Q: This site on a CHAD domain-containing protein from Ignavibacteria mixes leucines, isoleucines and a methionine with lysines and other charged residues. How does a binder cover the greasy surface while accommodating the charges?

The target is: MANKKFKIPGLNVNSKYKSAAPFVLREKVRQIYKEIDKFFIDDSTENLHSLRIAFRRFRYVMEVFKECIEPSLFKEIYNQTKKLQDLIGEGRDLDVMEIKIGLLENKLKKKIPDYIYQNISEEKIKIRRFIKTELINFIIDKNINRTFLNK

The starting 80-residue minibinder is: DNEGPIPNSLLVELLTEIRKDVEQHPDDASNRRAVRILILYLVAPQSPAVRAAAQRVDASKTADEQEAEIRAMEAVTRAD

Predicted complex (target, then binder):
Amino acid sequence: MANKKFKIPGLNVNSKYKSAAPFVLREKVRQIYKEIDKFFIDDSTENLHSLRIAFRRFRYVMEVFKECIEPSLFKEIYNQTKKLQDLIGEGRDLDVMEIKIGLLENKLKKKIPDYIYQNISEEKIKIRRFIKTELINFIIDKNINRTFLNK
Amino acid sequence: DNEGPIPNSLLVELLTEIRKDVEQHPDDASNRRAVRILILYLVAPQSPAVRAAAQRVDASKTADEQEAEIRAMEAVTRAD
């Protein structure tokens, strides 16, 4: 029936499940690194969104393979990546707000004062700097490198 | 003098259109978050009464609550 749960082979400590975990998790971390590189070259709304998706997918895969990860390490990395995903989400909310202001101007046929656009632009720059700082911390994190990248 | 408040008549017009946007997108949580941020930005230089009304919009949990609090904020802004 439609309520059957999606099955992952070996979810309950099957040896194939345990052997697959490091390869799947490593691939998701590599995908995050690709999105980080794109974002450092061009911190556009599109690349910020793609970066957020990569973190969300990594956290989902961590949940699927939770029993393959040492519990204290899981908690630390999962919480760290959630905080980073939430910070990236704050950046996206500012981008959406800017789009909405433009739509309001068009609908009302009235100009919103320029200082509001200037304030939004300043906040967008500040949040992108915070995100980039935290992304560097993610890249150099010894626990992630040792756990997932064989470093 | 770039940091003065938006005229209340313009603020009411903006709030009215924001309220209609909320009504048109009731299931969009990202939209609701963006609306909260936008309203807080619009009212930063405004009077304490208008800022207090904006805080009630920020505290709302559903699209219906957000729409109702924006409508209340319109009334506060008109009276200010």

A: It uses mainly two helices. Binder L14, L38 and Y41 lie against hydrophobic side chains, while E13, E17 and D21 pair with target K110, K107 and K100, respectively. All structures and outcomes here are computed predictions about the interface, not measurements.

Q: What does I37->K do in the binder's second helix?

A: It ranks better and becomes the working design. The isoleucine touches target D93 and M97, whereas the lysine lies along L94 and M97. Its carbon chain may preserve the packing while its positive tip suits the neighborhood of acidic D93.

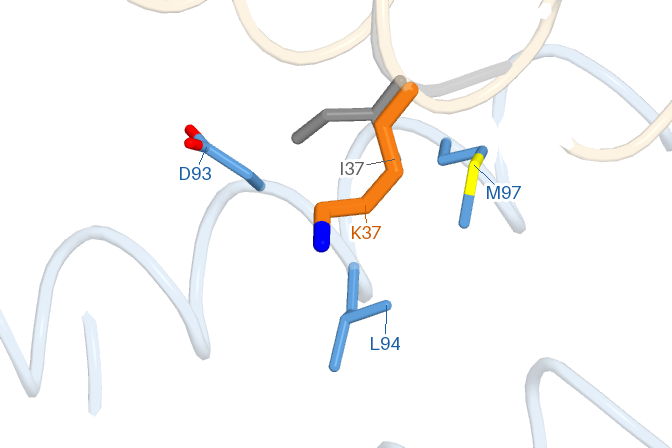
I37->K near target D93, L94 and M97, with the old side chain gray, the new one orange and target residues blue. In every panel, a dashed line is a polar contact in that particular model; the text goes by what most predictions agree on, which may be fewer bonds.

Q: And L42->R, further along that helix?

A: That mutant ranks far worse. The leucine only grazes target Y115 and I116, yet with arginine the binder cannot be placed reliably. A long, charged side chain may fit poorly beside this hydrophobic patch.

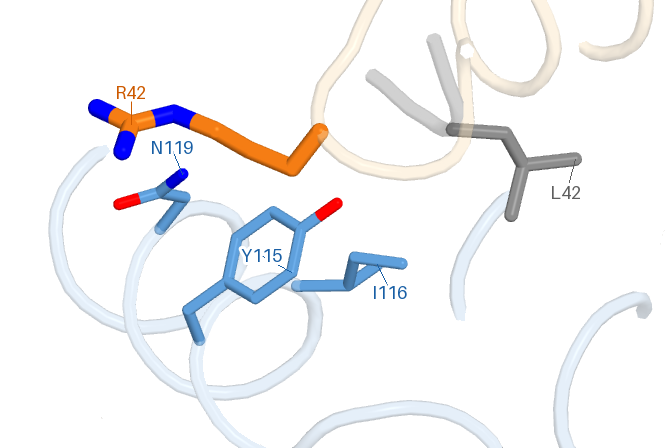
L42->R laid onto the earlier design's pose, with target Y115, I116 and N119.

Q: What about N2->W + E17->S?

A: The modelled interaction gets weaker. In the opening loop, tryptophan settles against target P113, which asparagine only brushes. In the first helix, serine trades glutamate's salt bridge with target K107 for a hydrogen bond and gives up packing against L104, K107 and L108. Those losses may outweigh the gain, but neither mutation is isolated.

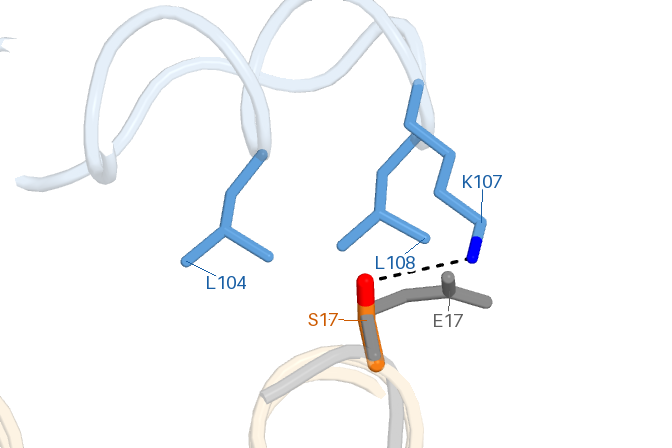
E17->S with target L104, K107 and L108.

Q: How does Y41->F fare in the second helix?

A: The ranking is essentially unchanged, so tyrosine stays. Phenylalanine keeps the contacts with target M97, N119, I120 and E123 and adds I116, suggesting that the hydroxyl contributes little.

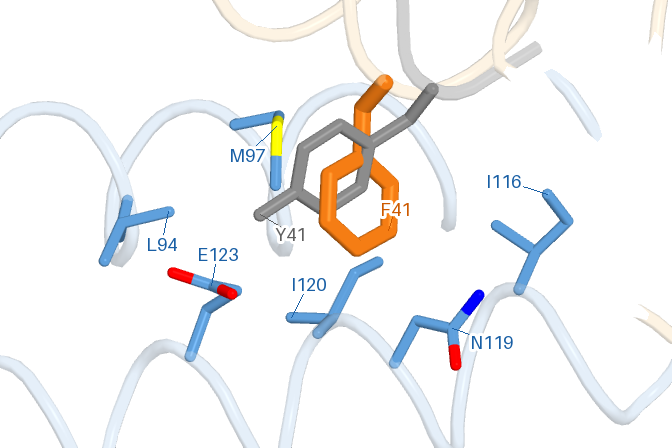
Y41->F among target L94, M97, I116, N119, I120 and E123.

Q: And E3->N, in the opening loop?

A: It ranks about the same and is not kept. Glutamate has no consistent partner here, and asparagine merely skims target P113, D114 and Y115.

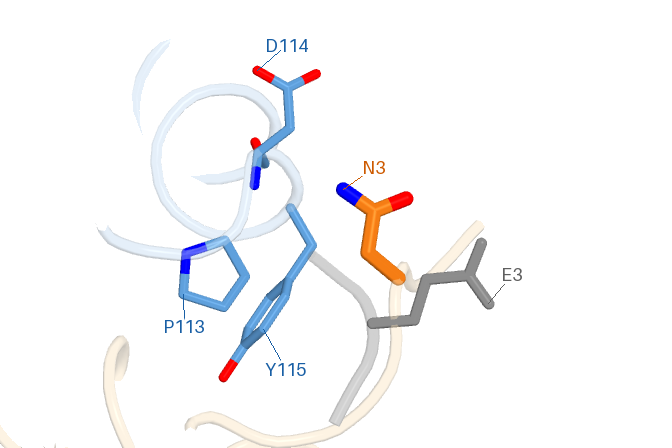
E3->N beside target P113, D114 and Y115.

Q: What happens with L14->V + P45->R?

A: This is a far better predicted binder, and both mutations join the working design. In the first helix, valine largely withdraws from target L104, L108 and I112, where leucine nestles. In the loop after the second helix, arginine rests against target Y115, as proline does. Binder E3 also gains contact with target P113 and D114, including a hydrogen bond to the D114 backbone. These contacts do not readily explain so large a gain, and neither mutation can take sole credit.

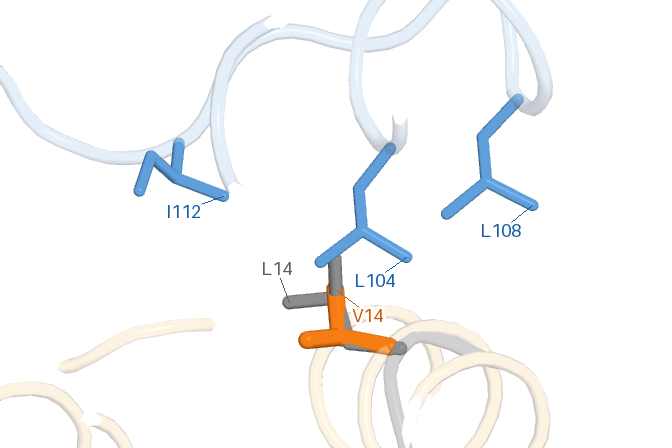
L14->V with target L104, L108 and I112.

Q: What about D21->W in the first helix?

A: It is predicted to destabilize the complex. Tryptophan lies against target K100 and L104 but gives up aspartate's salt bridge to K100. The charge pair seems worth more than the added hydrophobic contact.

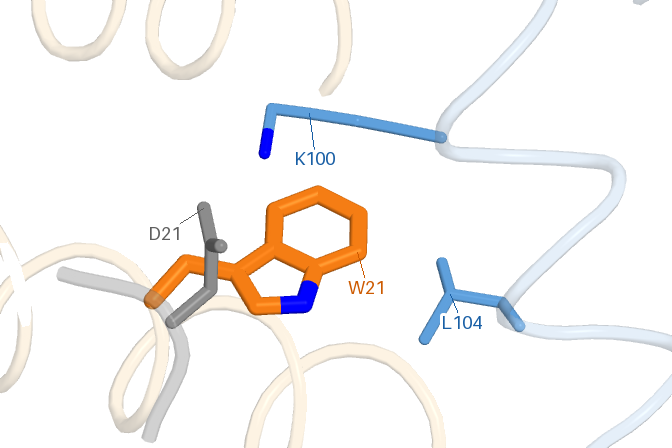
D21->W beside target K100 and L104.

Q: And R33->N in the second helix?

A: The modelled interaction holds steady, and arginine stays. Its packing and salt bridge with target D93 give way to a hydrogen bond from asparagine, apparently an adequate substitute.

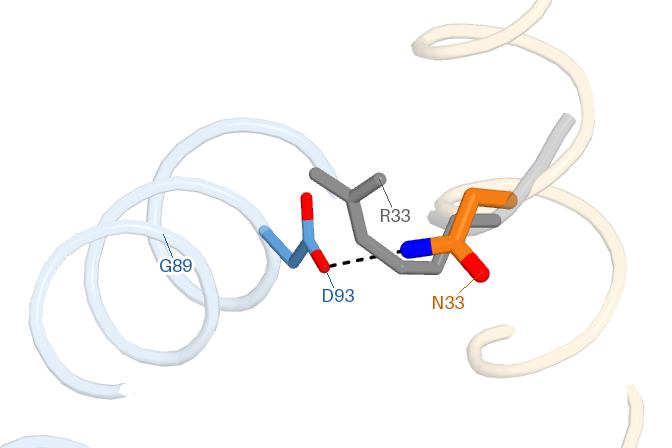
R33->N with target G89 and D93.

Q: How does D21->S + L42->I compare?

A: It ranks worse. Serine loses the salt bridge and scarcely reaches target K100. Isoleucine contacts target I116, as leucine now does in the working design, but binder I6, A34 and L38 lose contact with target I116, V96 and K100, respectively. The missing charge is a plausible cause, though isoleucine's different branching may contribute.

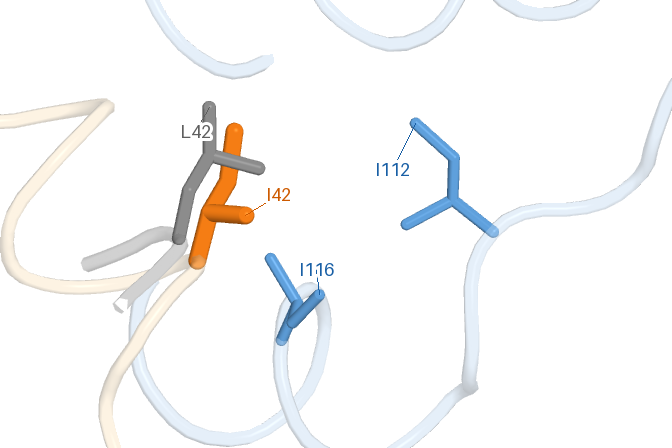
L42->I with target I112 and I116.

Q: What does L42->G do?

A: The modelled interaction gets much weaker. Glycine has no side chain to set against target I116, and binder E3 loses its hold on target P113 and D114. Lost hydrophobic cover may be responsible, and glycine's flexibility could also loosen the helix.

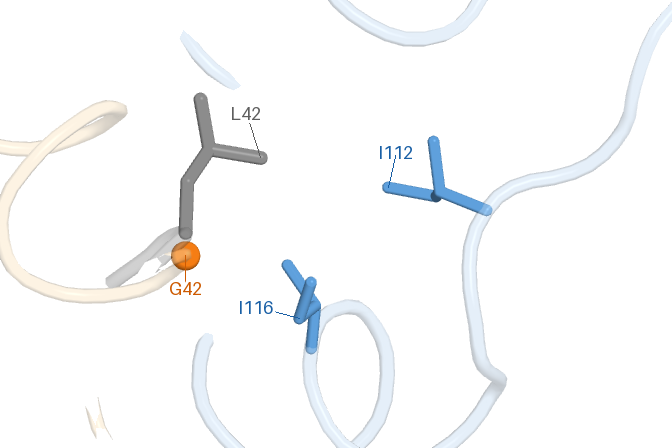
L42->G beside target I112 and I116.

Q: And E13->D in the first helix?

A: It ranks level with the working design, which keeps glutamate. The shorter acid packs less against target K110 but retains that salt bridge and the contact with L108, so either length seems to serve.

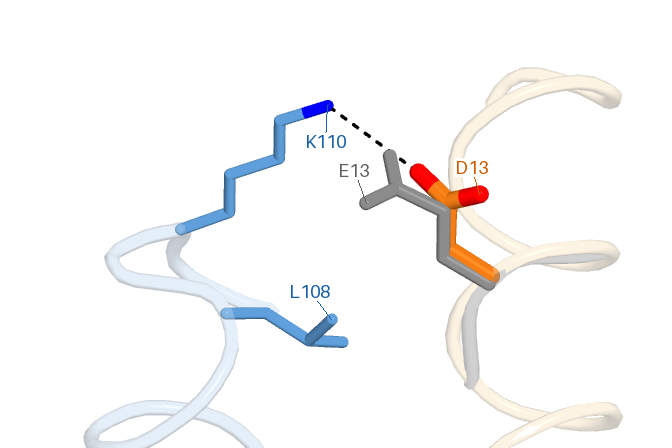
E13->D with target L108 and K110.

Q: What about the charge reversal E3->R?

A: Predicted binding hardly changes. Glutamate's packing against target P113, D114 and Y115 and its backbone hydrogen bond give way to glancing contact with D114 and Y115. The mutation is not carried forward.

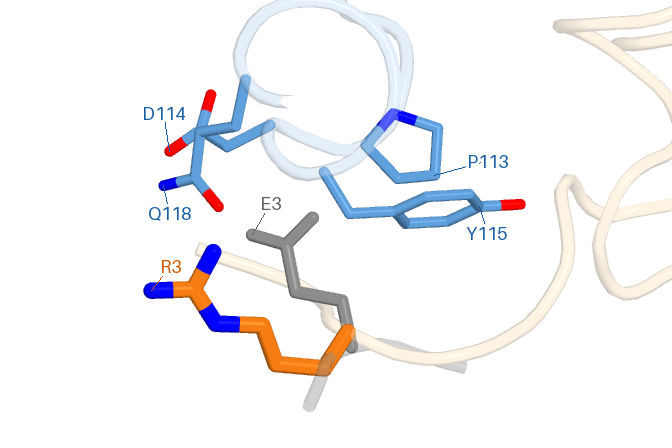
E3->R near target P113, D114, Y115 and Q118.

Q: And E3->D?

A: It also ranks about the same, so E3 remains. Aspartate loses the same contacts and only brushes target Y115, which suggests that they add little.

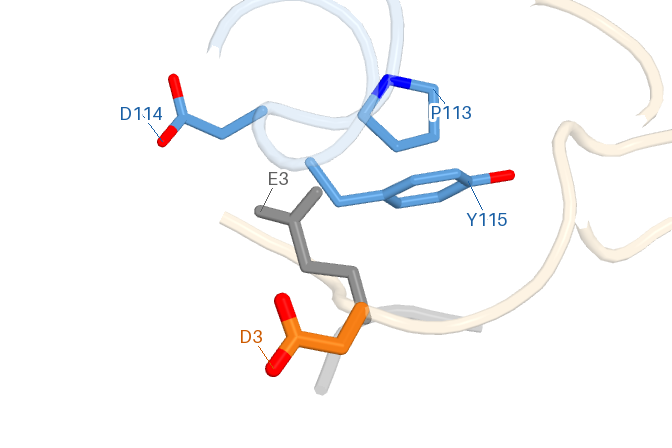
E3->D with target P113, D114 and Y115.

Q: What does S30->D do in the second helix?

A: It is predicted to stabilize the complex and enters the working design. Serine makes only faint contact with target D93, whereas aspartate forms a salt bridge with target R52. The acid may also offset repulsion between that arginine and nearby binder R33.

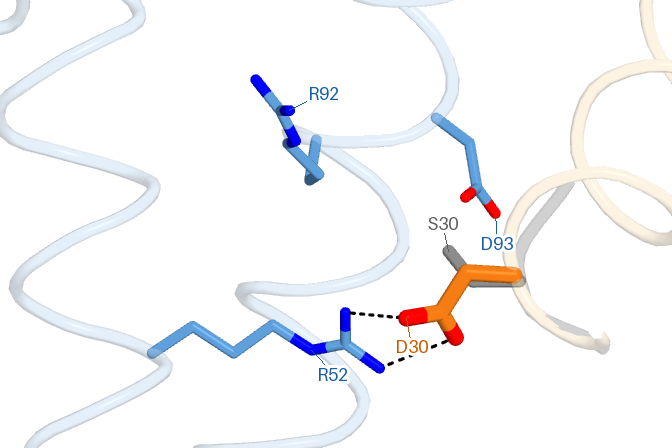
S30->D among target R52, R92 and D93.

Q: How about D21->Y + K37->I?

A: That is a much poorer predicted binder. Tyrosine offers target K100 a hydrogen bond in place of a salt bridge. Isoleucine still touches target D93 and M97 but cannot form the salt bridge that lysine now makes with D93. Binder V35 and L38 also lose contact with target K100, and binder L42 with target I116. Both lost charge pairs may matter, though their shares cannot be separated.

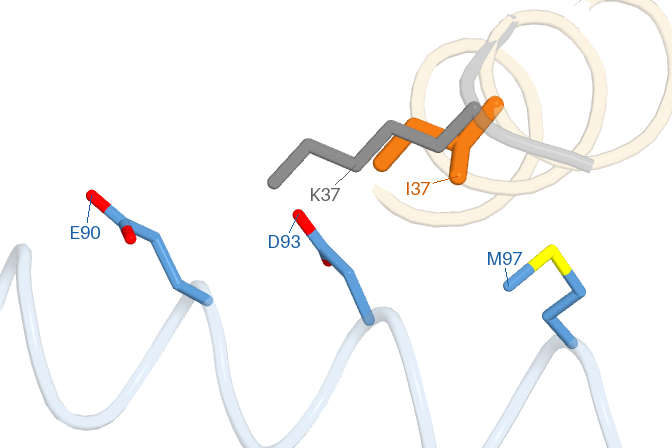
K37->I with target E90, D93 and M97.

Q: And D21->W, now that the binder carries D30?

A: It ranks far worse. Tryptophan again swaps the salt bridge for packing against target K100 and L104. Binder L10, E13 and A34 also lose packing against target I112, K110 and V96, respectively, so the bulky ring may disturb the wider fit.

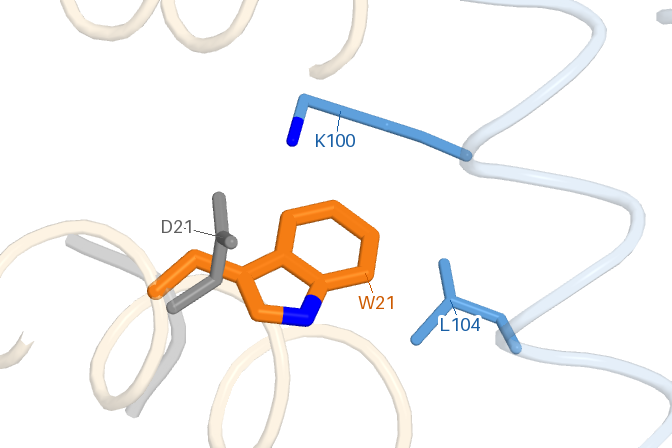
D21->W with target K100 and L104.

Q: What happens with E17->Y?

A: There is no appreciable change in rank, and glutamate stays. Tyrosine keeps the packing against target L104 and K107 without the K107 salt bridge, while binder V14 replaces I18 against target L104. Packing may matter more than charge here.

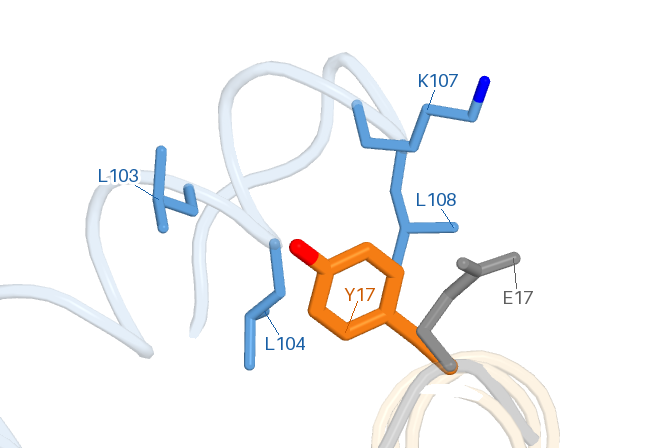
E17->Y beside target L103, L104, K107 and L108.

Q: Which design ranks best overall?

A: The one carrying L14->V + S30->D + I37->K + P45->R, a far better predicted binder than the start, with a confidently modelled interface.

Its sequence is: DNEGPIPNSLLVEVLTEIRKDVEQHPDDADNRRAVRKLILYLVARQSPAVRAAAQRVDASKTADEQEAEIRAMEAVTRAD

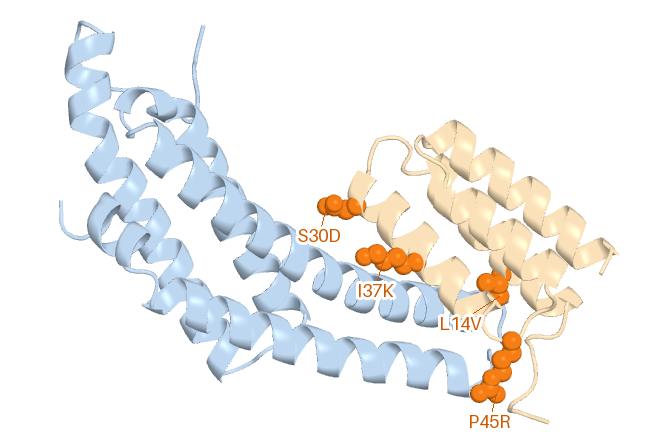
The final complex, with the target pale blue, the binder pale orange and side chains that differ from the start as orange spheres.

Q: What does this target want from a binder?

A: The predictions favor hydrophobic packing flanked by well-placed charges: aspartate at binder position 21 for target K100, aspartate at 30 for target R52, and lysine at 37 across target M97 and D93. They favor leucine at 42 against target I116, and V14 with R45 as a pair. Binder I6, L10, I18 and L38 supply further hydrophobic contact, though no mutant probes them.

There is more latitude elsewhere on the binder. Position 41 accepts tyrosine or phenylalanine, 13 either acid, 17 glutamate or tyrosine, 33 arginine or asparagine, and 3 a range of polar side chains. The predictions argue against arginine or glycine at 42, and against trading the acid at 21 for aromatic bulk.